Student: The target is the protein component of ribonuclease P from Polynucleobacter, part of the enzyme that trims precursor tRNA. Its site is a stretch of beta sheet flanked by helical segments rich in lysine and arginine, and the binder is an 85-residue miniprotein.

Target sequence: MPGPKTSHLSFHLKESIEQENSRLGLAIPKKKARRAIDRNRIKRLIRENFRKASISPNTDIVVKLNRAVGQQTRGRLREKERVAIRKQIQQHFHSSFE

Starting binder: DDEDDLLDIDIEVAGQDKSSKIDLLIWILKILFKDYLSKKLGKKKVEKFFKSLRKLVIRFADKFSPEEIIKKAMEFMVDFVKENT

Predicted complex (target, then binder):
């Protein structure tokens, strides 16, 4: 039986000819990340990688947290979860836009 | 009350373009709501919901923040599902 994917985030991309600038939407359900500090850490990682990427101005990106974090630590984001999330974000923006 | 209507939502746009934010916000709401609504409602009712939702978002875009609009959209979704099931 193959192991489950460890992906925490889904990345949704859409292109529009009529826009001048790329846009980022961030959606983090509080049930998936219960501590505000952890939600802010995840959003900051995504924003920084979005800003650094040379994204086509006609591209919208929505990033949504789908997999809950902190389930084994009563809501606290674990280091292993943080590292996995960071790697997923970096890989998405590196491989998709440079 | 930690329901789905308590989402932590941010939108970042390079530059300042209000009409551009409306389309992105509607796109976010489709991503958030589509799978849930499809399980509760038939295809025609889901389409009707998003047509009504677009009108709501446009009406409130100048008055409310994206976070406030999403909260209102979730309240509308709950009411719509109750009235159509």
């Amino acid at each position: 039986m193959p192991g489950p994917k460890t992906s925490h985030l889904s990345f949704h991309l859409k292109e529009s000819i009529e826009q001048e600038n790329s846009r980022l939407g961030l959606a983090i359900p509080k049930k998936k990340a219960r501590r505000a500090i952890d939600r802010n850490r995840i959003k900051r990682l995504i924003r920084e990688n979005f800003r650094k990427a040379s994204i086509s101005p006609n591209t919208d990106i929505v990033v949504k947290l789908n997999r809950a974090v902190g389930q084994q630590t009563r809501g606290r984001l674990r280091e292993k979860e943080r590292v996995a999330i960071r790697k997923q974000i970096q890989q998405h923006f590196h491989s998709s836009f440079e | 009350d930690d329901e789905d209507d308590l989402l932590d939502i941010d939108i970042e746009v390079a530059g300042q373009d209000k009409s551009s934010k409306i389309d992105l916000l509607i796109w976010i709401l489709k991503i958030l709501f589509k799978d849930y609504l499809s399980k509760k409602l038939g295809k025609k009712k889901v389409e009707k919901f998003f047509k009504s939702l677009r009108k709501l978002v446009i009406r409130f875009a100048d008055k409310f923040s994206p976070e406030e609009i999403i909260k209102k959209a979730m309240e509308f979704m709950v009411d719509f599902v109750k009235e159509n099931t």

Tutor: The structures here are computed, and every verdict on binding is a prediction drawn from a modelled interface, not a measurement. At the start, the binder's strand pairs with the edge of the target's sheet, while its second helix lies across the sheet's face. Each mutant is compared with the reference, the best design so far.

Student: Binder V13, in the strand, rests against target R23. Is the V13->R mutant predicted to bind more strongly than the starting design?

Tutor: No, more weakly. It has no reliable docked position, so its contacts can't be read. Placing a positive charge beside the target's arginine plausibly causes repulsion. The start remains the reference.

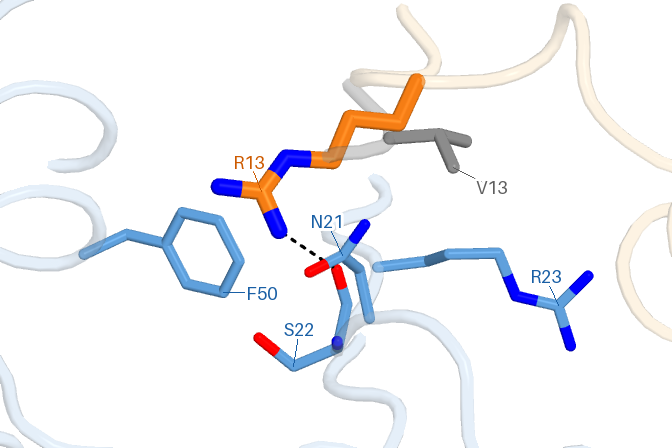
V13->R near target N21, S22, R23 and F50, with the old side chain gray, the new one orange and target residues blue. Here and below, any dashes link polar atoms that lie close in one sampled model; a bond that most other predictions lack is treated as absent in the text.

Student: Binder G15, in the loop after the strand, just grazes target N21. What's the predicted effect of G15->A on binding?

Tutor: Positive, so this becomes the reference. A15 packs against target R23, and the strand pairing slides by two residues: binder D8 now pairs with target K30 instead of I28, and also forms a salt bridge with it. Binder L6 and L7 lose their packing. Alanine may favor this alignment by restricting the loop and adding a methyl group.

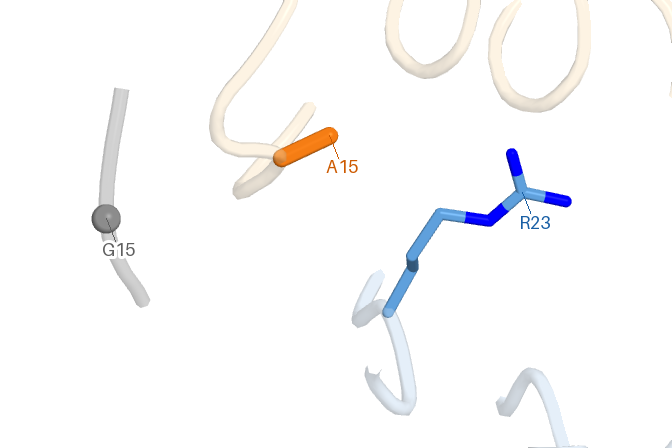
G15->A beside target R23, with the old binder laid onto the new pose.

Student: Binder A14, in that loop, now packs on target L24 and shares a backbone hydrogen bond with it. Should I expect A14->E to leave binding intact, or change it?

Tutor: Expect it to stay about intact. E14 keeps the backbone bond and trades the packing for a salt bridge to target R51. The exchange seems roughly even, and the reference stands.

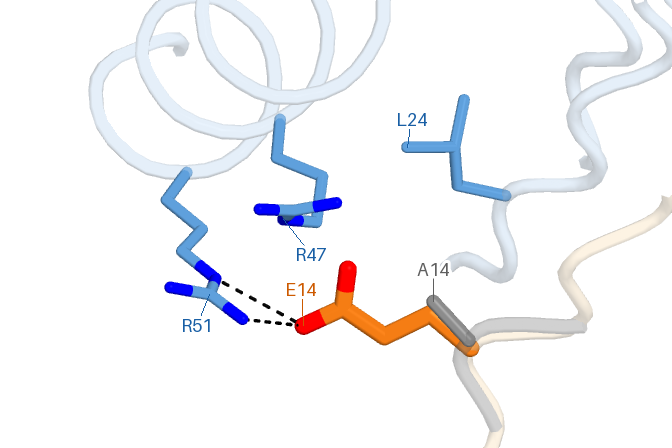
A14->E near target L24, R47 and R51.

Student: Take I11->Q, E12->D, L24->N and W27->F together. In the binder's strand, I11 brushes target L26, while E12 pairs with L26 and bridges to target K43 and R47. In its second helix, L24 leans on target R23, and W27 covers target H12, L13, K14, D60 and V62. Is this mutant predicted to be stronger?

Tutor: No, far weaker, and it is dropped. No dependable pose emerges. Making two hydrophobic residues polar and shortening an acid could all hurt, but no single mutation can be blamed.

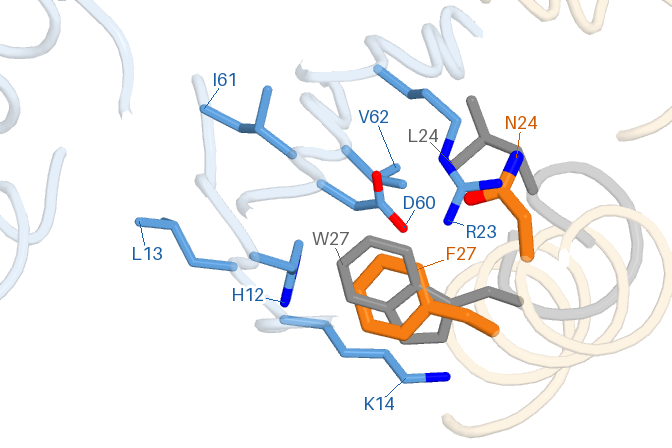
W27->F and L24->N near target H12, L13, K14, R23, D60, I61 and V62.

Student: Another set is D4->L, A14->N, W27->F and Y36->D. Binder D4 and Y36, in the first and second helices, have no lasting target contact, while A14 and W27 sit as before. What's the modelled effect?

Tutor: Positive, and all four carry forward. L4 grazes target K31, N14 keeps alanine's contacts, F27 covers the same patch as tryptophan, and D36 stays clear. Binder L24 also reaches target D60. These small differences don't explain the gain or assign credit, though phenylalanine evidently can serve at 27.

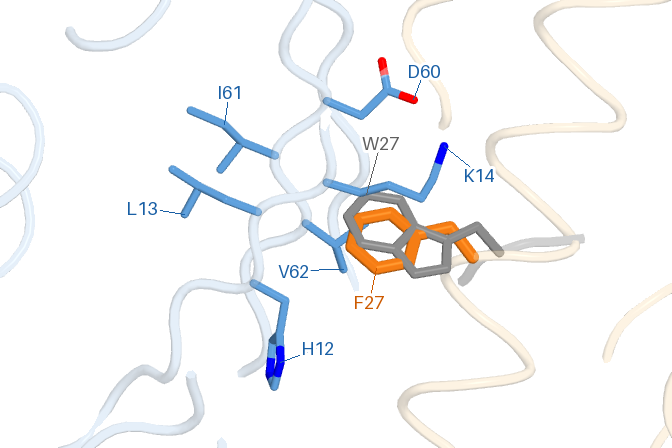
W27->F against target H12, L13, K14, D60, I61 and V62.

Student: Binder L32, in the second helix, lies against target K64. Should I expect L32->I to preserve binding or change it?

Tutor: The prediction is a change for the worse, so leucine stays. I32 has no persistent contact with the target. Isoleucine branches closer to the backbone, which probably keeps it from reaching the lysine's hydrocarbon stem.

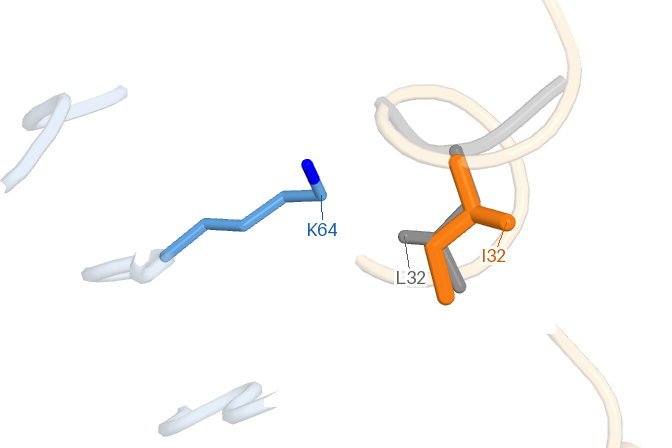
L32->I beside target K64.

Student: Binder D10, in the strand, pairs with target I28, packs against I28 and R39, and forms salt bridges with R39 and K43. Does D10->M give a stronger predicted binder?

Tutor: No, a much weaker one, which isn't kept. M10 lies against target L26, K43 and R47, but the salt bridges vanish, as do the backbone bonds from binder D8, position 10 and E12. The acid likely helps hold the strand in register.

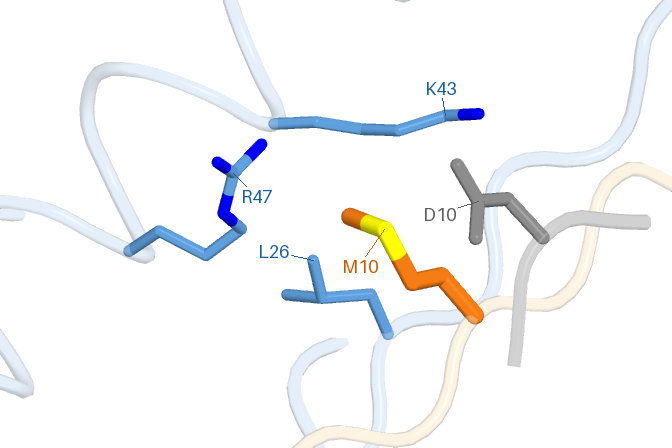
D10->M near target L26, K43 and R47, with the old binder laid onto the new pose.

Student: And D10->Y, replacing that same acid between target R39 and K43? What's the computed effect?

Tutor: Strongly negative, so D10 remains. The binder shifts, and Y10 pairs with target L26 and packs on L26 and R47, while binder D8 leaves target K30 for K43. This resembles the starting alignment. As with methionine, extra packing surface apparently can't replace the negative charge.

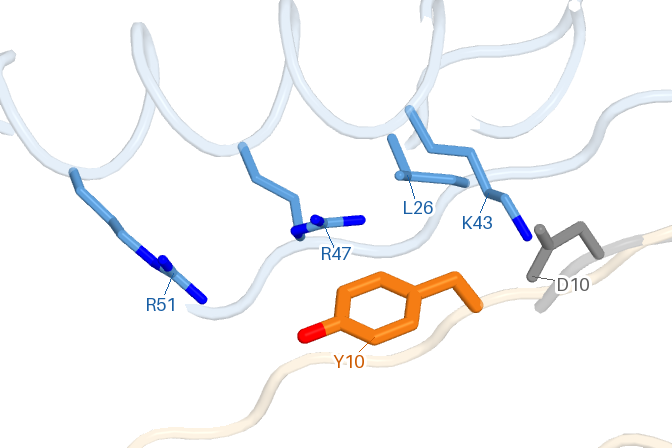
D10->Y near target L26, K43, R47 and R51, with the old binder laid onto the new pose.

Student: Binder D23, in the second helix, forms a salt bridge with target R23. Should I expect D23->N to alter binding?

Tutor: It is predicted to leave binding much the same, and the reference is unchanged. N23 only skims target K14 and R23, while binder N14 gains a hydrogen bond to the backbone of target L24. The lost bridge may be worth little, or the new bond may offset it.

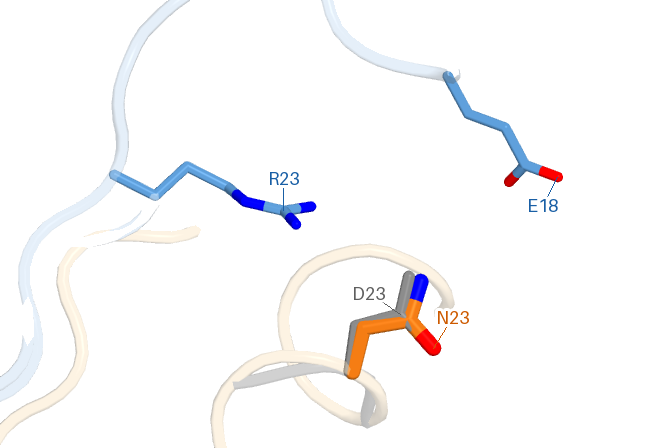
D23->N near target E18 and R23.

Student: Binder S20, earlier in that helix, packs against target R23 and hydrogen-bonds to it. Is S20->N stronger in the model?

Tutor: No, weaker, so serine stays. N20 bonds to the arginine through its backbone, but the packing and the side-chain bond are gone. The small hydroxyl probably fits where a longer amide can't.

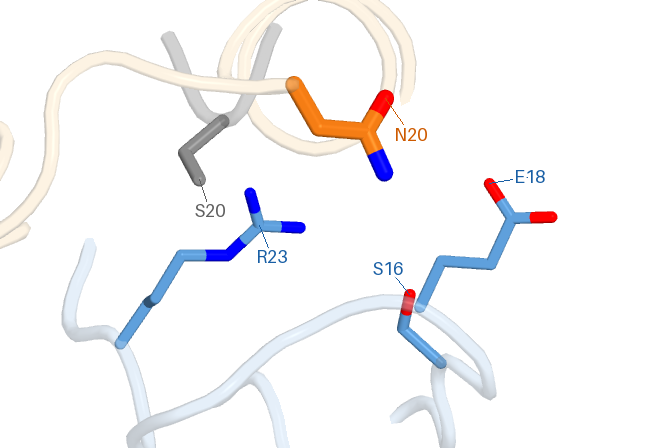
S20->N near target S16, E18 and R23.

Student: Binder I31, also in the second helix, sits on target H12 and V62. How does I31->N affect predicted binding?

Tutor: Very negatively, and it is discarded. N31 still touches target H12 and makes hydrogen bonds to H12 and K64, but it loses V62. New polar bonds seem poor compensation for hydrophobic cover over that valine.

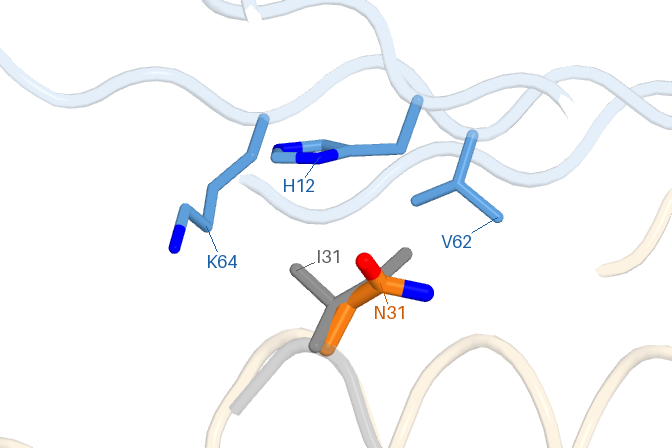
I31->N near target H12, V62 and K64.

Student: Binder D10 still pairs with target I28 and bridges to R39 and K43. Should I expect D10->E to leave binding intact, or change it?

Tutor: Expect a change for the better, making this the reference. E10 keeps the backbone bond and both salt bridges, and now packs on target K30 and R39. Unlike methionine and tyrosine it preserves the charge, and its extra methylene plausibly gives a more comfortable reach.

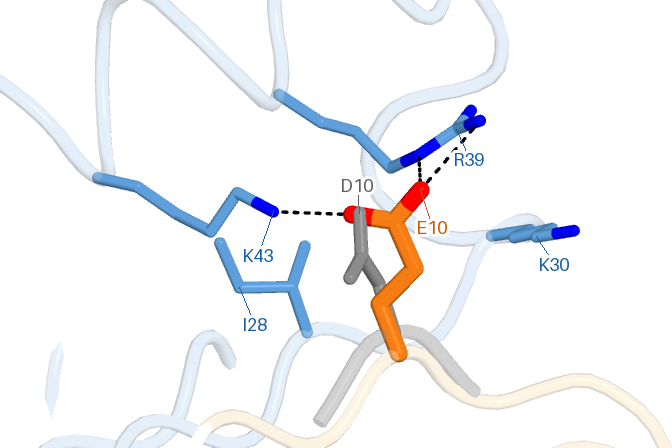
D10->E among target I28, K30, R39 and K43.

Student: Consider D5->N, E10->D, L24->R and I31->M together. Binder D5, in the first helix, packs on target P29 and bridges to K32. Binder L24 touches target R23, L24 and D60, while E10 and I31 sit as described. Is this mutant predicted to beat the reference?

Tutor: No, it falls far below, and none of it is kept. The pose moves. N5 barely meets target P29, D10 retains only the bridge to K43, and the binder's R24 loses steady contact, although M31 spreads over more of the sheet. Less negative charge against a basic target may contribute, but the mutations can't be separated.

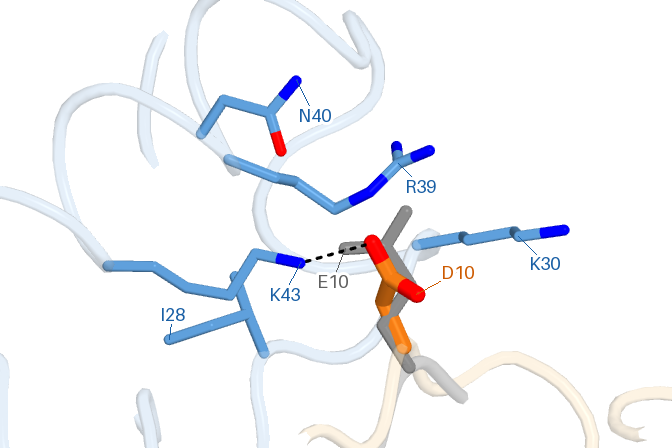
E10->D near target I28, K30, R39, N40 and K43.

Student: Binder I9, in the strand, packs over target A27, I28 and P29. What's the predicted effect of I9->W?

Tutor: Neutral, so isoleucine stays. W9 keeps those contacts and extends to target K64. There seems to be room for a large ring, but no clear reward for it.

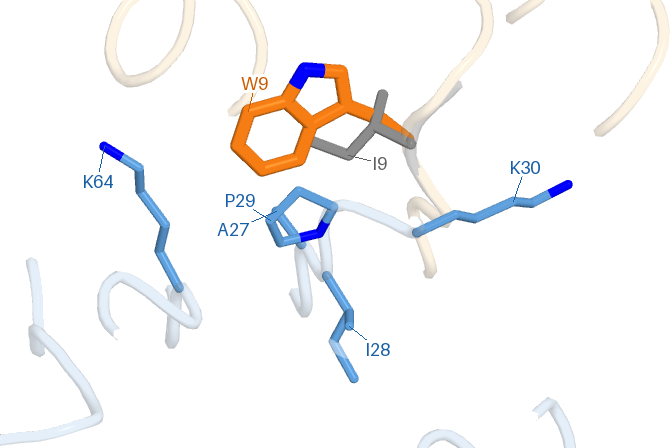
I9->W near target A27, I28, P29, K30 and K64.

Student: Binder F27 covers target H12, L13, K14, D60 and V62. Should I expect F27->Y to maintain binding or change it?

Tutor: It changes for the worse in the model, so F27 is retained. Y27 holds only target K14 and V62. Since both tryptophan and phenylalanine cover the whole patch, bulk alone is an unlikely cause. The hydroxyl at the ring's tip may be poorly accommodated.

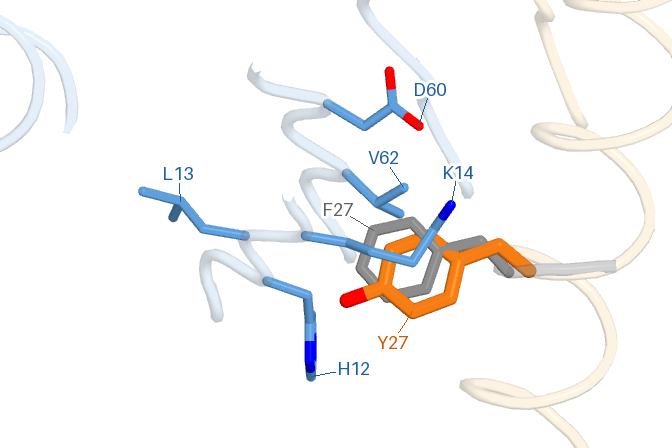
F27->Y against target H12, L13, K14, D60 and V62.

Student: What about I9->V, at the binder position over target A27, I28 and P29? Is it a stronger predicted binder?

Tutor: No, weaker, and it is set aside. V9 touches the same residues, so the contacts don't explain the loss. With tryptophan tolerated, one reading is that this position needs at least isoleucine's bulk.

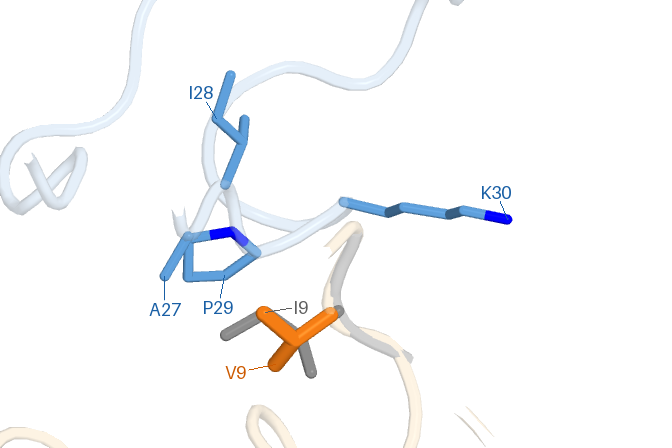
I9->V near target A27, I28, P29 and K30.

Student: Binder I28, in the second helix, rests on target V62. What's the computed effect of I28->T?

Tutor: Sharply negative, so the reference holds. T28 still meets target V62, but binder I9 and I11 lose target A27, which binder L32 now touches. A smaller, polar side chain probably unsettles the hydrophobic cluster where helix and strand meet the target.

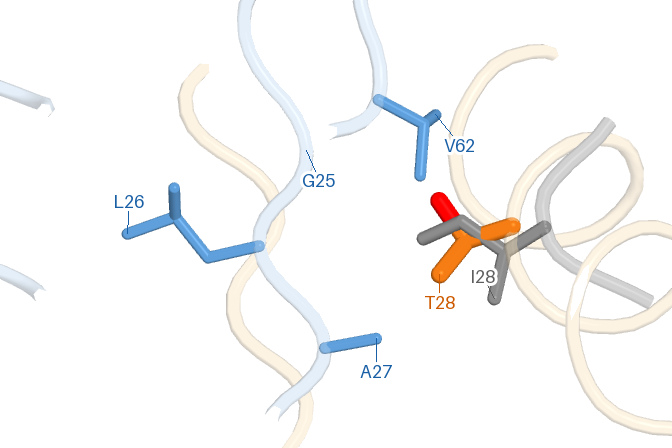
I28->T near target G25, L26, A27 and V62.

Student: Which design comes out best overall?

Tutor: The one carrying D4->L, D10->E, A14->N, G15->A, W27->F and Y36->D. It is predicted to bind far better than the start, with a confidently modelled interface.

Final binder: DDELDLLDIEIEVNAQDKSSKIDLLIFILKILFKDDLSKKLGKKKVEKFFKSLRKLVIRFADKFSPEEIIKKAMEFMVDFVKENT

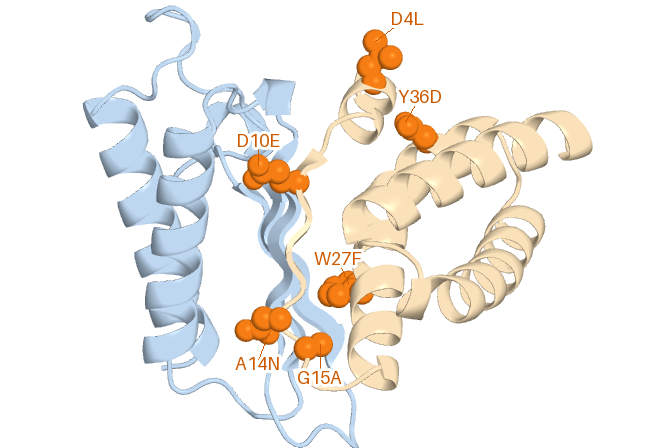
The whole final complex, with the target pale blue, the binder pale orange and side chains that differ from the start as orange spheres.

Student: So what does this target want from a binder?

Tutor: The predictions favor an extended strand whose backbone at binder positions 8, 10, 12 and 14 pairs with target K30, I28, L26 and L24, followed by alanine rather than glycine at 15. Acids at 8, 10 and 12 meet target K30, R39, K43 and R47. Position 10 has the clearest evidence: glutamate does best, and losing the charge costs heavily. Extra charge at 14 or 23 makes little difference.

They also favor hydrophobic cover on the sheet: isoleucine or a larger nonpolar residue at binder position 9, phenylalanine or tryptophan at 27, isoleucines at 28 and 31 over target V62, and leucine at 32. Serine at 20 suits target R23. They count against arginine at binder position 13, valine at 9, asparagine at 20, tyrosine at 27, isoleucine at 32 and, especially, small polar residues at 28 or 31.